Tuning a minibinder against a Streptomyces anti-sigma factor antagonist

The target is an anti-sigma factor antagonist from Streptomyces, or possibly one domain of it: MPDRDLTVTLRPHPAGPFLLEVSGELDHHTADRMREALNELPRDRGTAVVIDLSGLVYCDSSGITVLITAYHLTQSLGGSLALAGLDDDIMRVFGIVGLDQIFAFYDSVEEAVAALSG

The starting binder is: SEEEFFILLEVLPRNTSEESLEELLRWIEERMKNSKLSERRRESYARFKRDVERILDYKRKYAQ

In silico complex, binder last:
């Protein structure tokens, strides 16, 4: 059955990183859509990814797991991962569970792209 | 799922304390009090809570 309430798109950014745009709810119903998008990511060495989370309105253990999977993927390629636009409530959850020690967070896609391009 | 739990177990126990996991459980429980939550969102919070409880139980059992 198609998942509902999550939109994920992958596109290249002119500055080099890939942009993964996520909107809606990231939970056990929708996590596989996110995994499918990650499977489409080019596997070139040094691949850089910005995940735009500005449209994310819900994230739980399933969402955290898929984001950790994305991190491990980029690390395996010698690349990099940045998360952009996370709202304060979700950022608080990530802080409580110590994910700020793993992920680089930015207020906007533009800032994240600049960080990964420079 | 068990794969998701294993991934969480590998990462969260190393990066957070029992106190932090208890704080997260309180946060989830407070969110679940919202009477306007959809059935889907309520189910998702319930699953989230169970996963965190399992992680906390693991830390308590093996952190001695």

All structures and binding outcomes here come from a model rather than from measurement.

Problem: What does E4D/S44G, in binder helices 1 and 3, do to the starting design, our first reference?

Solution: Predicted affinity is about the same, so the reference stays. Asp4 keeps the salt bridge to target Arg35 but no longer reaches Ser62. Gly44, lacking a hydroxyl, loses the hydrogen bond to target Asp27.

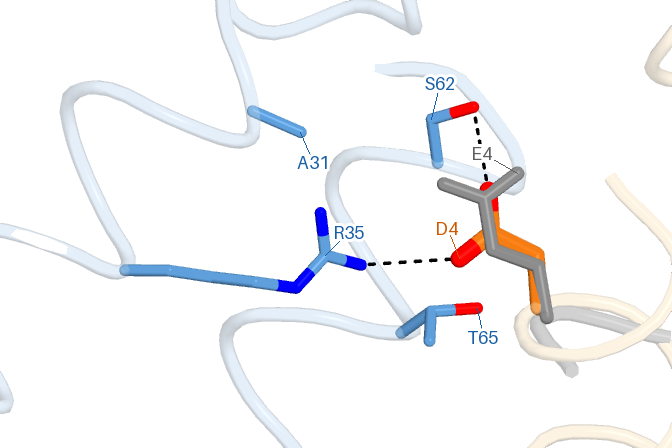
E4D near target Arg35, Ser62 and Thr65, with the old side chain gray, the new one orange and target residues blue. Here and below, any dashes link polar atoms that lie close in one sampled model; the text follows the consensus of the predictions, so the two can differ.

Problem: How does S44G/F48W, both in helix 3, fare?

Solution: This mutant is a far poorer predicted binder. The larger Trp48 adds contacts with target Ile64 and Val93, but binder Leu8 leaves target Ser61 and Ile64. Gly44 again loses its hydrogen bonds, and these losses may together outweigh the new packing.

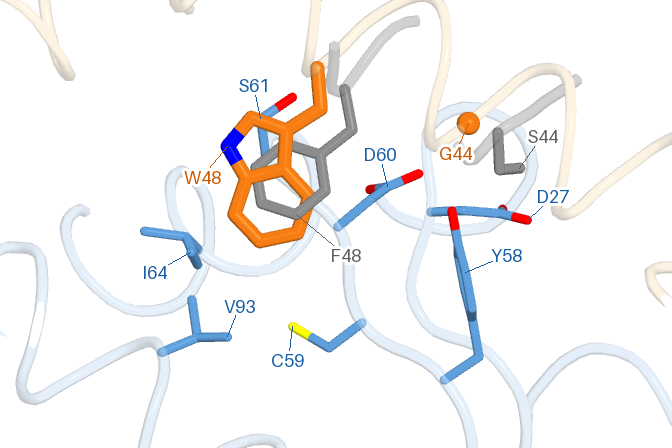
S44G/F48W near target Asp27, Tyr58, Ile64 and Val93.

Problem: What happens with N15I/Y58H, in helices 1 and 3?

Solution: Predicted affinity is higher, and this mutant becomes the reference. Asn15 rested against target Gly98, whereas Ile15 meets target Leu99, Gln101 and Ile102 and adds a backbone hydrogen bond with Gln101. A nonpolar side chain plausibly suits that largely greasy patch. Binder position 58 makes no lasting contact either way, though neither mutation is tested alone.

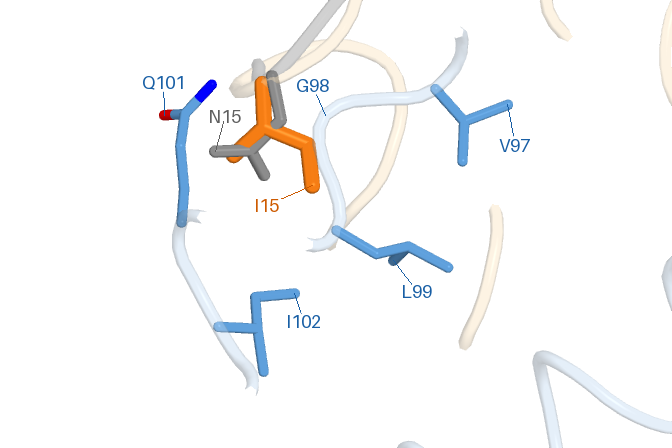
N15I near target Gly98, Leu99, Gln101 and Ile102.

Problem: What comes of E23Q/R41I/E43H, in helices 2 and 3?

Solution: The calculation strongly disfavors it. Ile41 cannot replace arginine's salt bridge to target Glu25, and His43 loses glutamate's hydrogen bonds to target His28 and His29. Gln23 still touches target Ile96, so the missing polar contacts are the likelier cause.

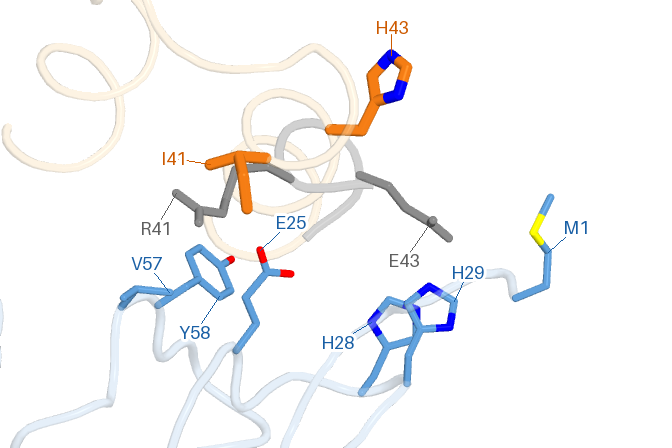
R41I/E43H near target Glu25, His28, His29 and Tyr58.

Problem: How does R41K/D51A, in helix 3, compare?

Solution: It is far less likely to bind, by the model, which cannot place it reliably. In the reference, Arg41 pairs with target Glu25 and Asp51 hydrogen-bonds to target Ser61. Lysine keeps the charge but changes its geometry, while alanine's methyl cannot hydrogen-bond. Either could matter.

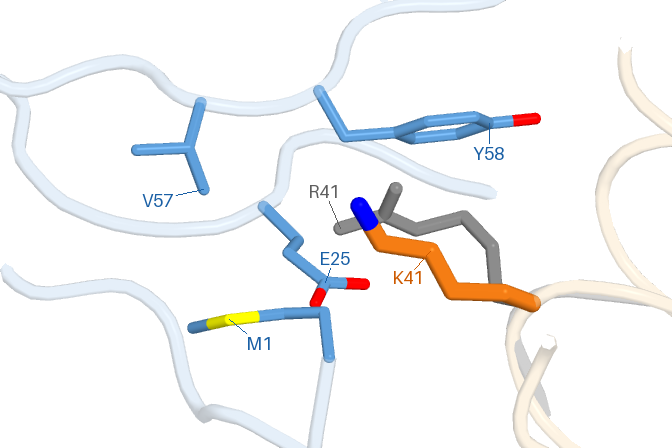
R41K, overlaid on the reference pose, near target Glu25 and Tyr58.

Problem: What does L8G/I15V do in helix 1?

Solution: Predicted affinity is much lower. Gly8 gives up leucine's contacts with target Ser61, Ile64 and Thr65, and the shorter Val15 loses target Leu99 and Ile102. Both probably leave less nonpolar surface buried, and glycine may also loosen the helix.

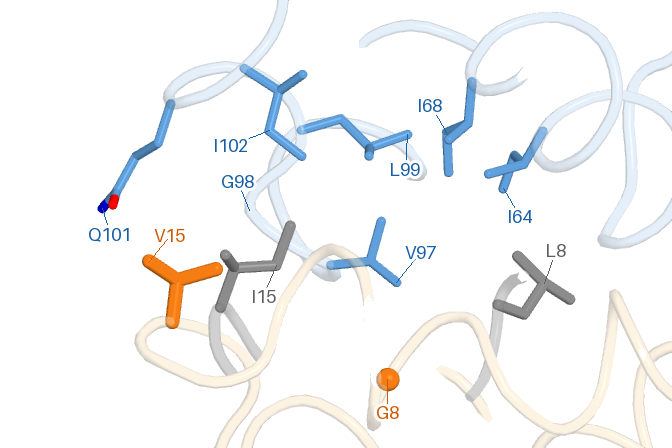
L8G/I15V near target Ile64, Leu99 and Ile102.

Problem: What about E4D/W27V, in helices 1 and 2?

Solution: The pair is predicted to strengthen binding and is carried forward. Asp4 keeps the bridge to target Arg35 while shedding glutamate's close approach to target Asp32, perhaps easing repulsion. Val27 only grazes target Val93, where tryptophan sat, but binder Phe48 now reaches that residue.

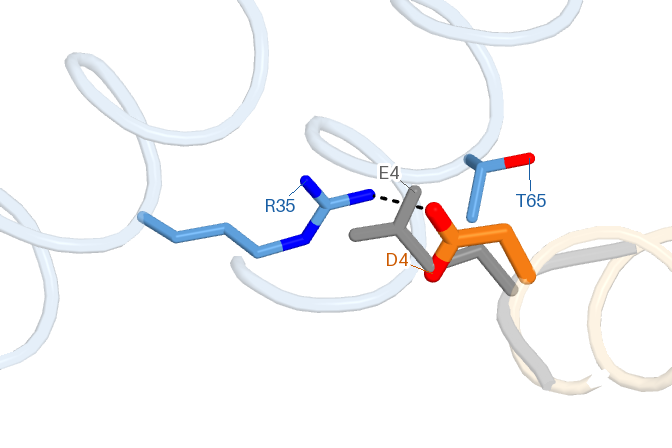
E4D near target Arg35 and Thr65.

Problem: How does L8Y/R40N/F48Y, in helices 1 and 3, turn out?

Solution: It is a far poorer predicted binder, with no dependable bound structure. Neutral Asn40 cannot make arginine's salt bridges to target Asp3, Asp5 and Asp27. Binder Leu8 and Phe48 both lay against target Ser61, where two tyrosines might be crowded.

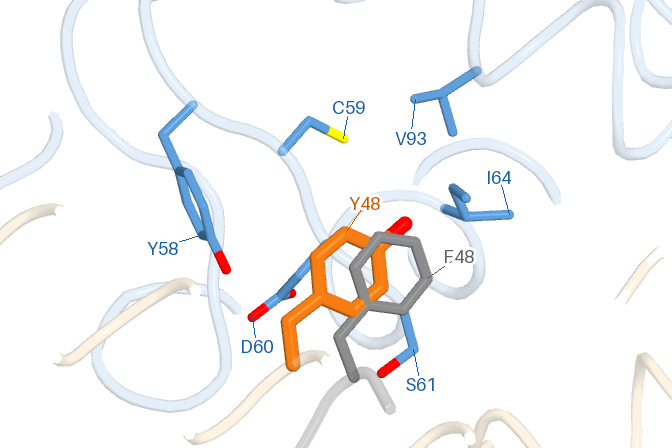
F48Y near target Asp60, Ser61 and Val93.

Problem: What is the effect of I7L/L12S, in helix 1?

Solution: It is predicted to weaken binding greatly. Leu7 loses isoleucine's contacts with target Thr65 and Ile68, and small, polar Ser12 leaves target Val97. Binder Ile15 also loses its backbone hydrogen bond, suggesting the whole helix sits less snugly.

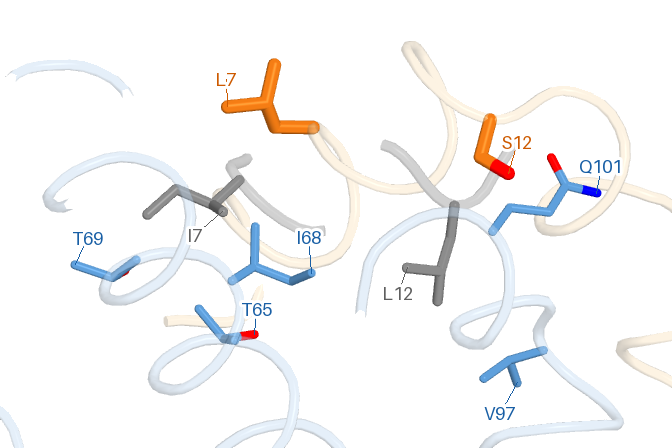
I7L/L12S near target Thr65, Ile68 and Val97.

Problem: Where does E23M/R40N, in helices 2 and 3, lead?

Solution: Predicted affinity is lower. Met23 lies against target Ile96, as glutamate did. Asn40 trades the salt bridges to target Asp3, Asp5 and Asp27 for a backbone hydrogen bond with Arg4, probably a poor exchange on so acidic a surface.

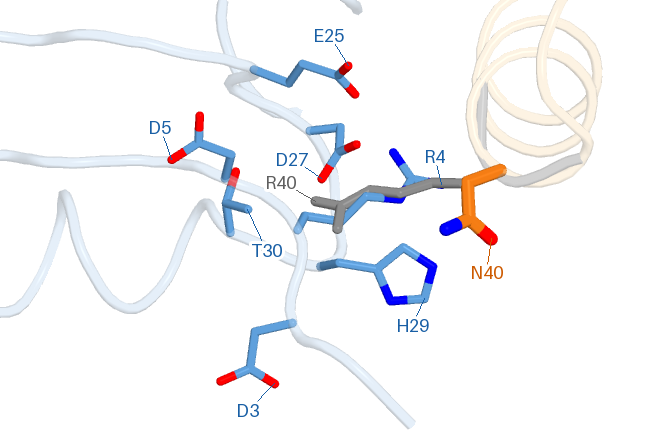
R40N near target Asp3, Arg4, Asp5 and Asp27.

Problem: What does P13N/L24V/F48W, with one mutation per helix, do?

Solution: The calculation favors it, making it the new reference. Asn13, like proline, stays off the interface, and Val24 moves from target Val93 to Ile96. Trp48 keeps phenylalanine's contacts with target Asp60, Ser61 and Val93. Binder Val11 gains target Ile102, and binder Ser20 hydrogen-bonds to the target's Ile96 backbone. Unlike in S44G/F48W, binder Leu8 stays engaged, so tryptophan's effect may depend on context.

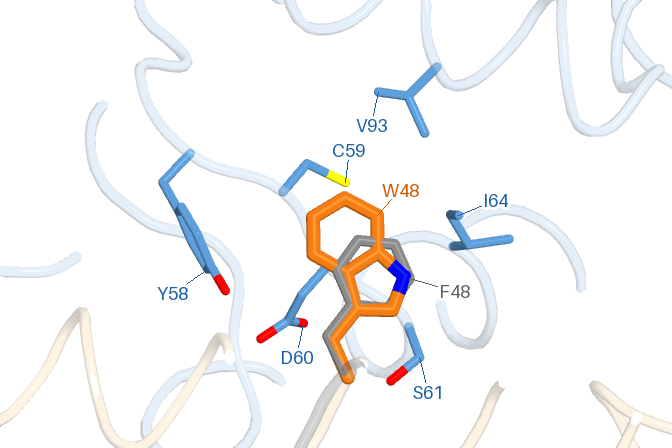
F48W near target Asp60, Ser61 and Val93.

Problem: How does L8T/S44W, in helices 1 and 3, fare?

Solution: By the model it is much less likely to bind, and its placement is uncertain. Threonine offers target Ile64 less nonpolar surface than leucine. Tryptophan may be too bulky where serine fitted beside target Asp27 and Tyr58.

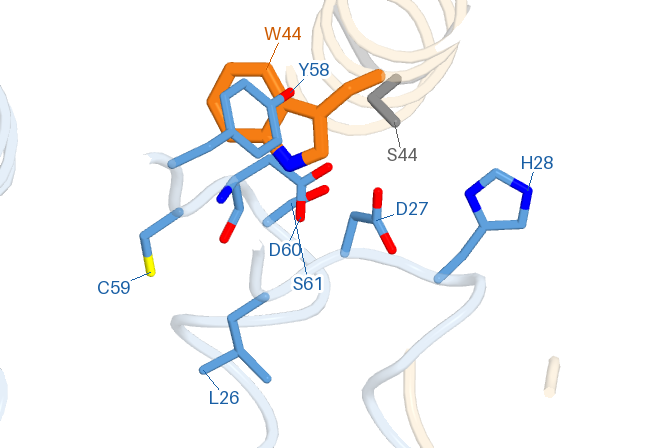
S44W, overlaid on the reference pose, near target Asp27 and Tyr58.

Problem: What follows from D4G/I7R, early in helix 1?

Solution: Predicted affinity is far lower. Gly4 forfeits the salt bridge to target Arg35. Arg7 merely brushes target Ile68, Thr69 and His72, and its charge likely suits this spot less well than isoleucine's hydrocarbon.

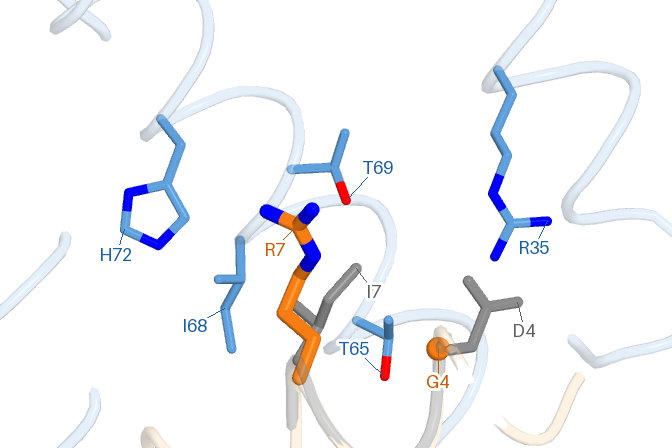
D4G/I7R near target Arg35, Thr65 and Ile68.

Problem: What happens with I15Y/S20M, in helices 1 and 2?

Solution: This mutant is heavily disfavored by the calculation. Tyr15 loses target Leu99 and the backbone hydrogen bond with Gln101. Met20 still touches target Ile96 but lacks serine's bond to its backbone. Fit seems to count for more than bulk here.

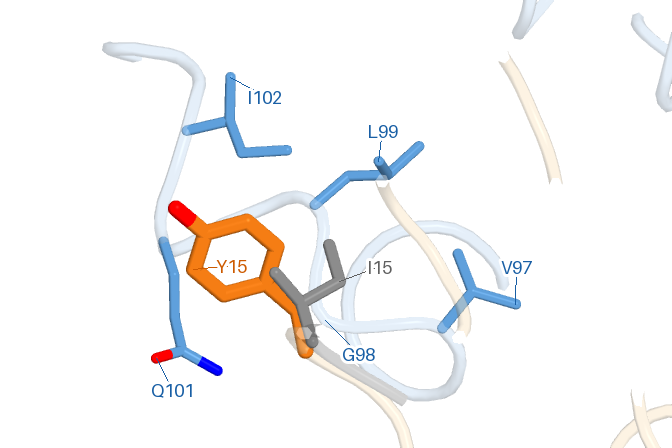
I15Y near target Leu99, Gln101 and Ile102.

Problem: How does L12A/S20F, in the same helices, compare?

Solution: It is a much poorer predicted binder, and no trustworthy complex emerges. Alanine is probably too short to cover target Val97 as leucine did. Phenylalanine cannot supply serine's hydrogen bond and may crowd target Ile96.

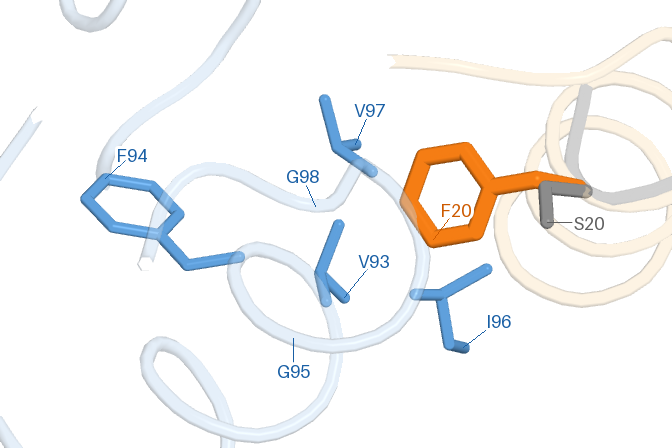
S20F, overlaid on the reference pose, near target Ile96 and Val97.

Problem: What does L8V/Y45R, in helices 1 and 3, do?

Solution: It is predicted to weaken binding sharply. Val8 loses target Ser61 and Ile64, suggesting that being nonpolar is not enough without leucine's reach. Arg45 gives up the aromatic contact with target Tyr58.

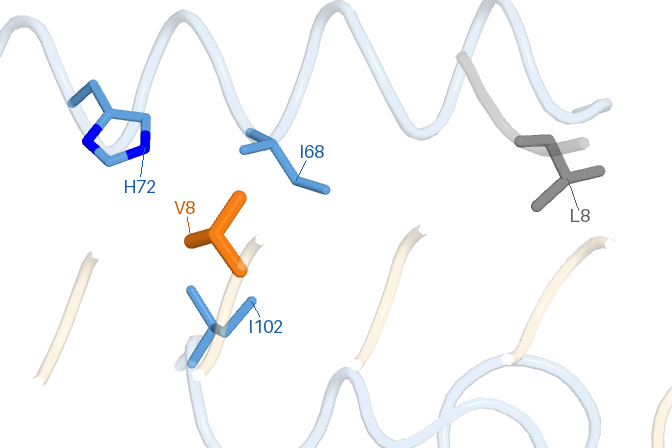
L8V near target Ile68, His72 and Ile102, with the reference overlaid on the mutant's pose.

Problem: What comes of L8E/E23N/E43R, across all three helices?

Solution: Predicted affinity is much lower, and the binder shifts position. Glu8 touches target Thr65 instead of Ser61 and Ile64, perhaps because burying a charge is costly. Asn23 loses the salt bridge to target Arg92, Arg43 finds no stable partner, and binder Asp4 parts from target Arg35.

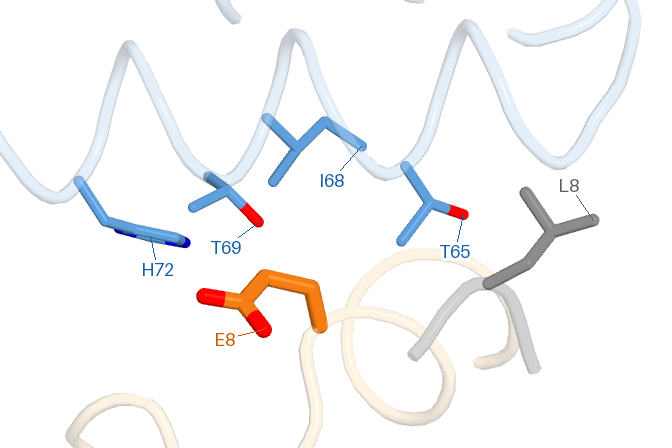
L8E near target Thr65 and Ile68, with the reference overlaid on the mutant's pose.

The best design carries E4D/P13N/N15I/L24V/W27V/F48W/Y58H. It is a far better predicted binder than the start, with a confidently modelled interface: SEEDFFILLEVLNRITSEESLEEVLRVIEERMKNSKLSERRRESYARWKRDVERILDHKRKYAQ

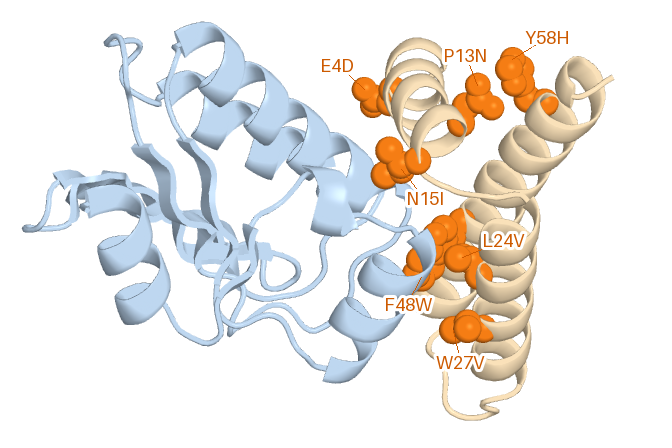
The final complex, with the target pale blue, the binder pale orange and side chains that differ from the start as orange spheres.

The predictions favor an aliphatic face on binder helix 1, with Ile7, Leu8, Val11, Leu12 and Ile15 covering target Ile64, Ile68, Val97, Leu99 and Ile102. They also favor complementary charges: binder Arg40 and Arg41 at the acidic patch around target Glu25, Asp4 opposite target Arg35, and Glu23 opposite target Arg92. Binder Ser20, Ser44 and Asp51 supply hydrogen bonds from compact side chains, while aromatic Tyr45 and Trp48 cover the target's stretch from Tyr58 to Ser61.

The calculation disfavors mutants that replace binder Leu8, shrink Leu12, neutralize Arg40 or Arg41, or add bulk at Ser20 or Ser44. Because those mutations always come with others, each position's share of the effect remains an inference.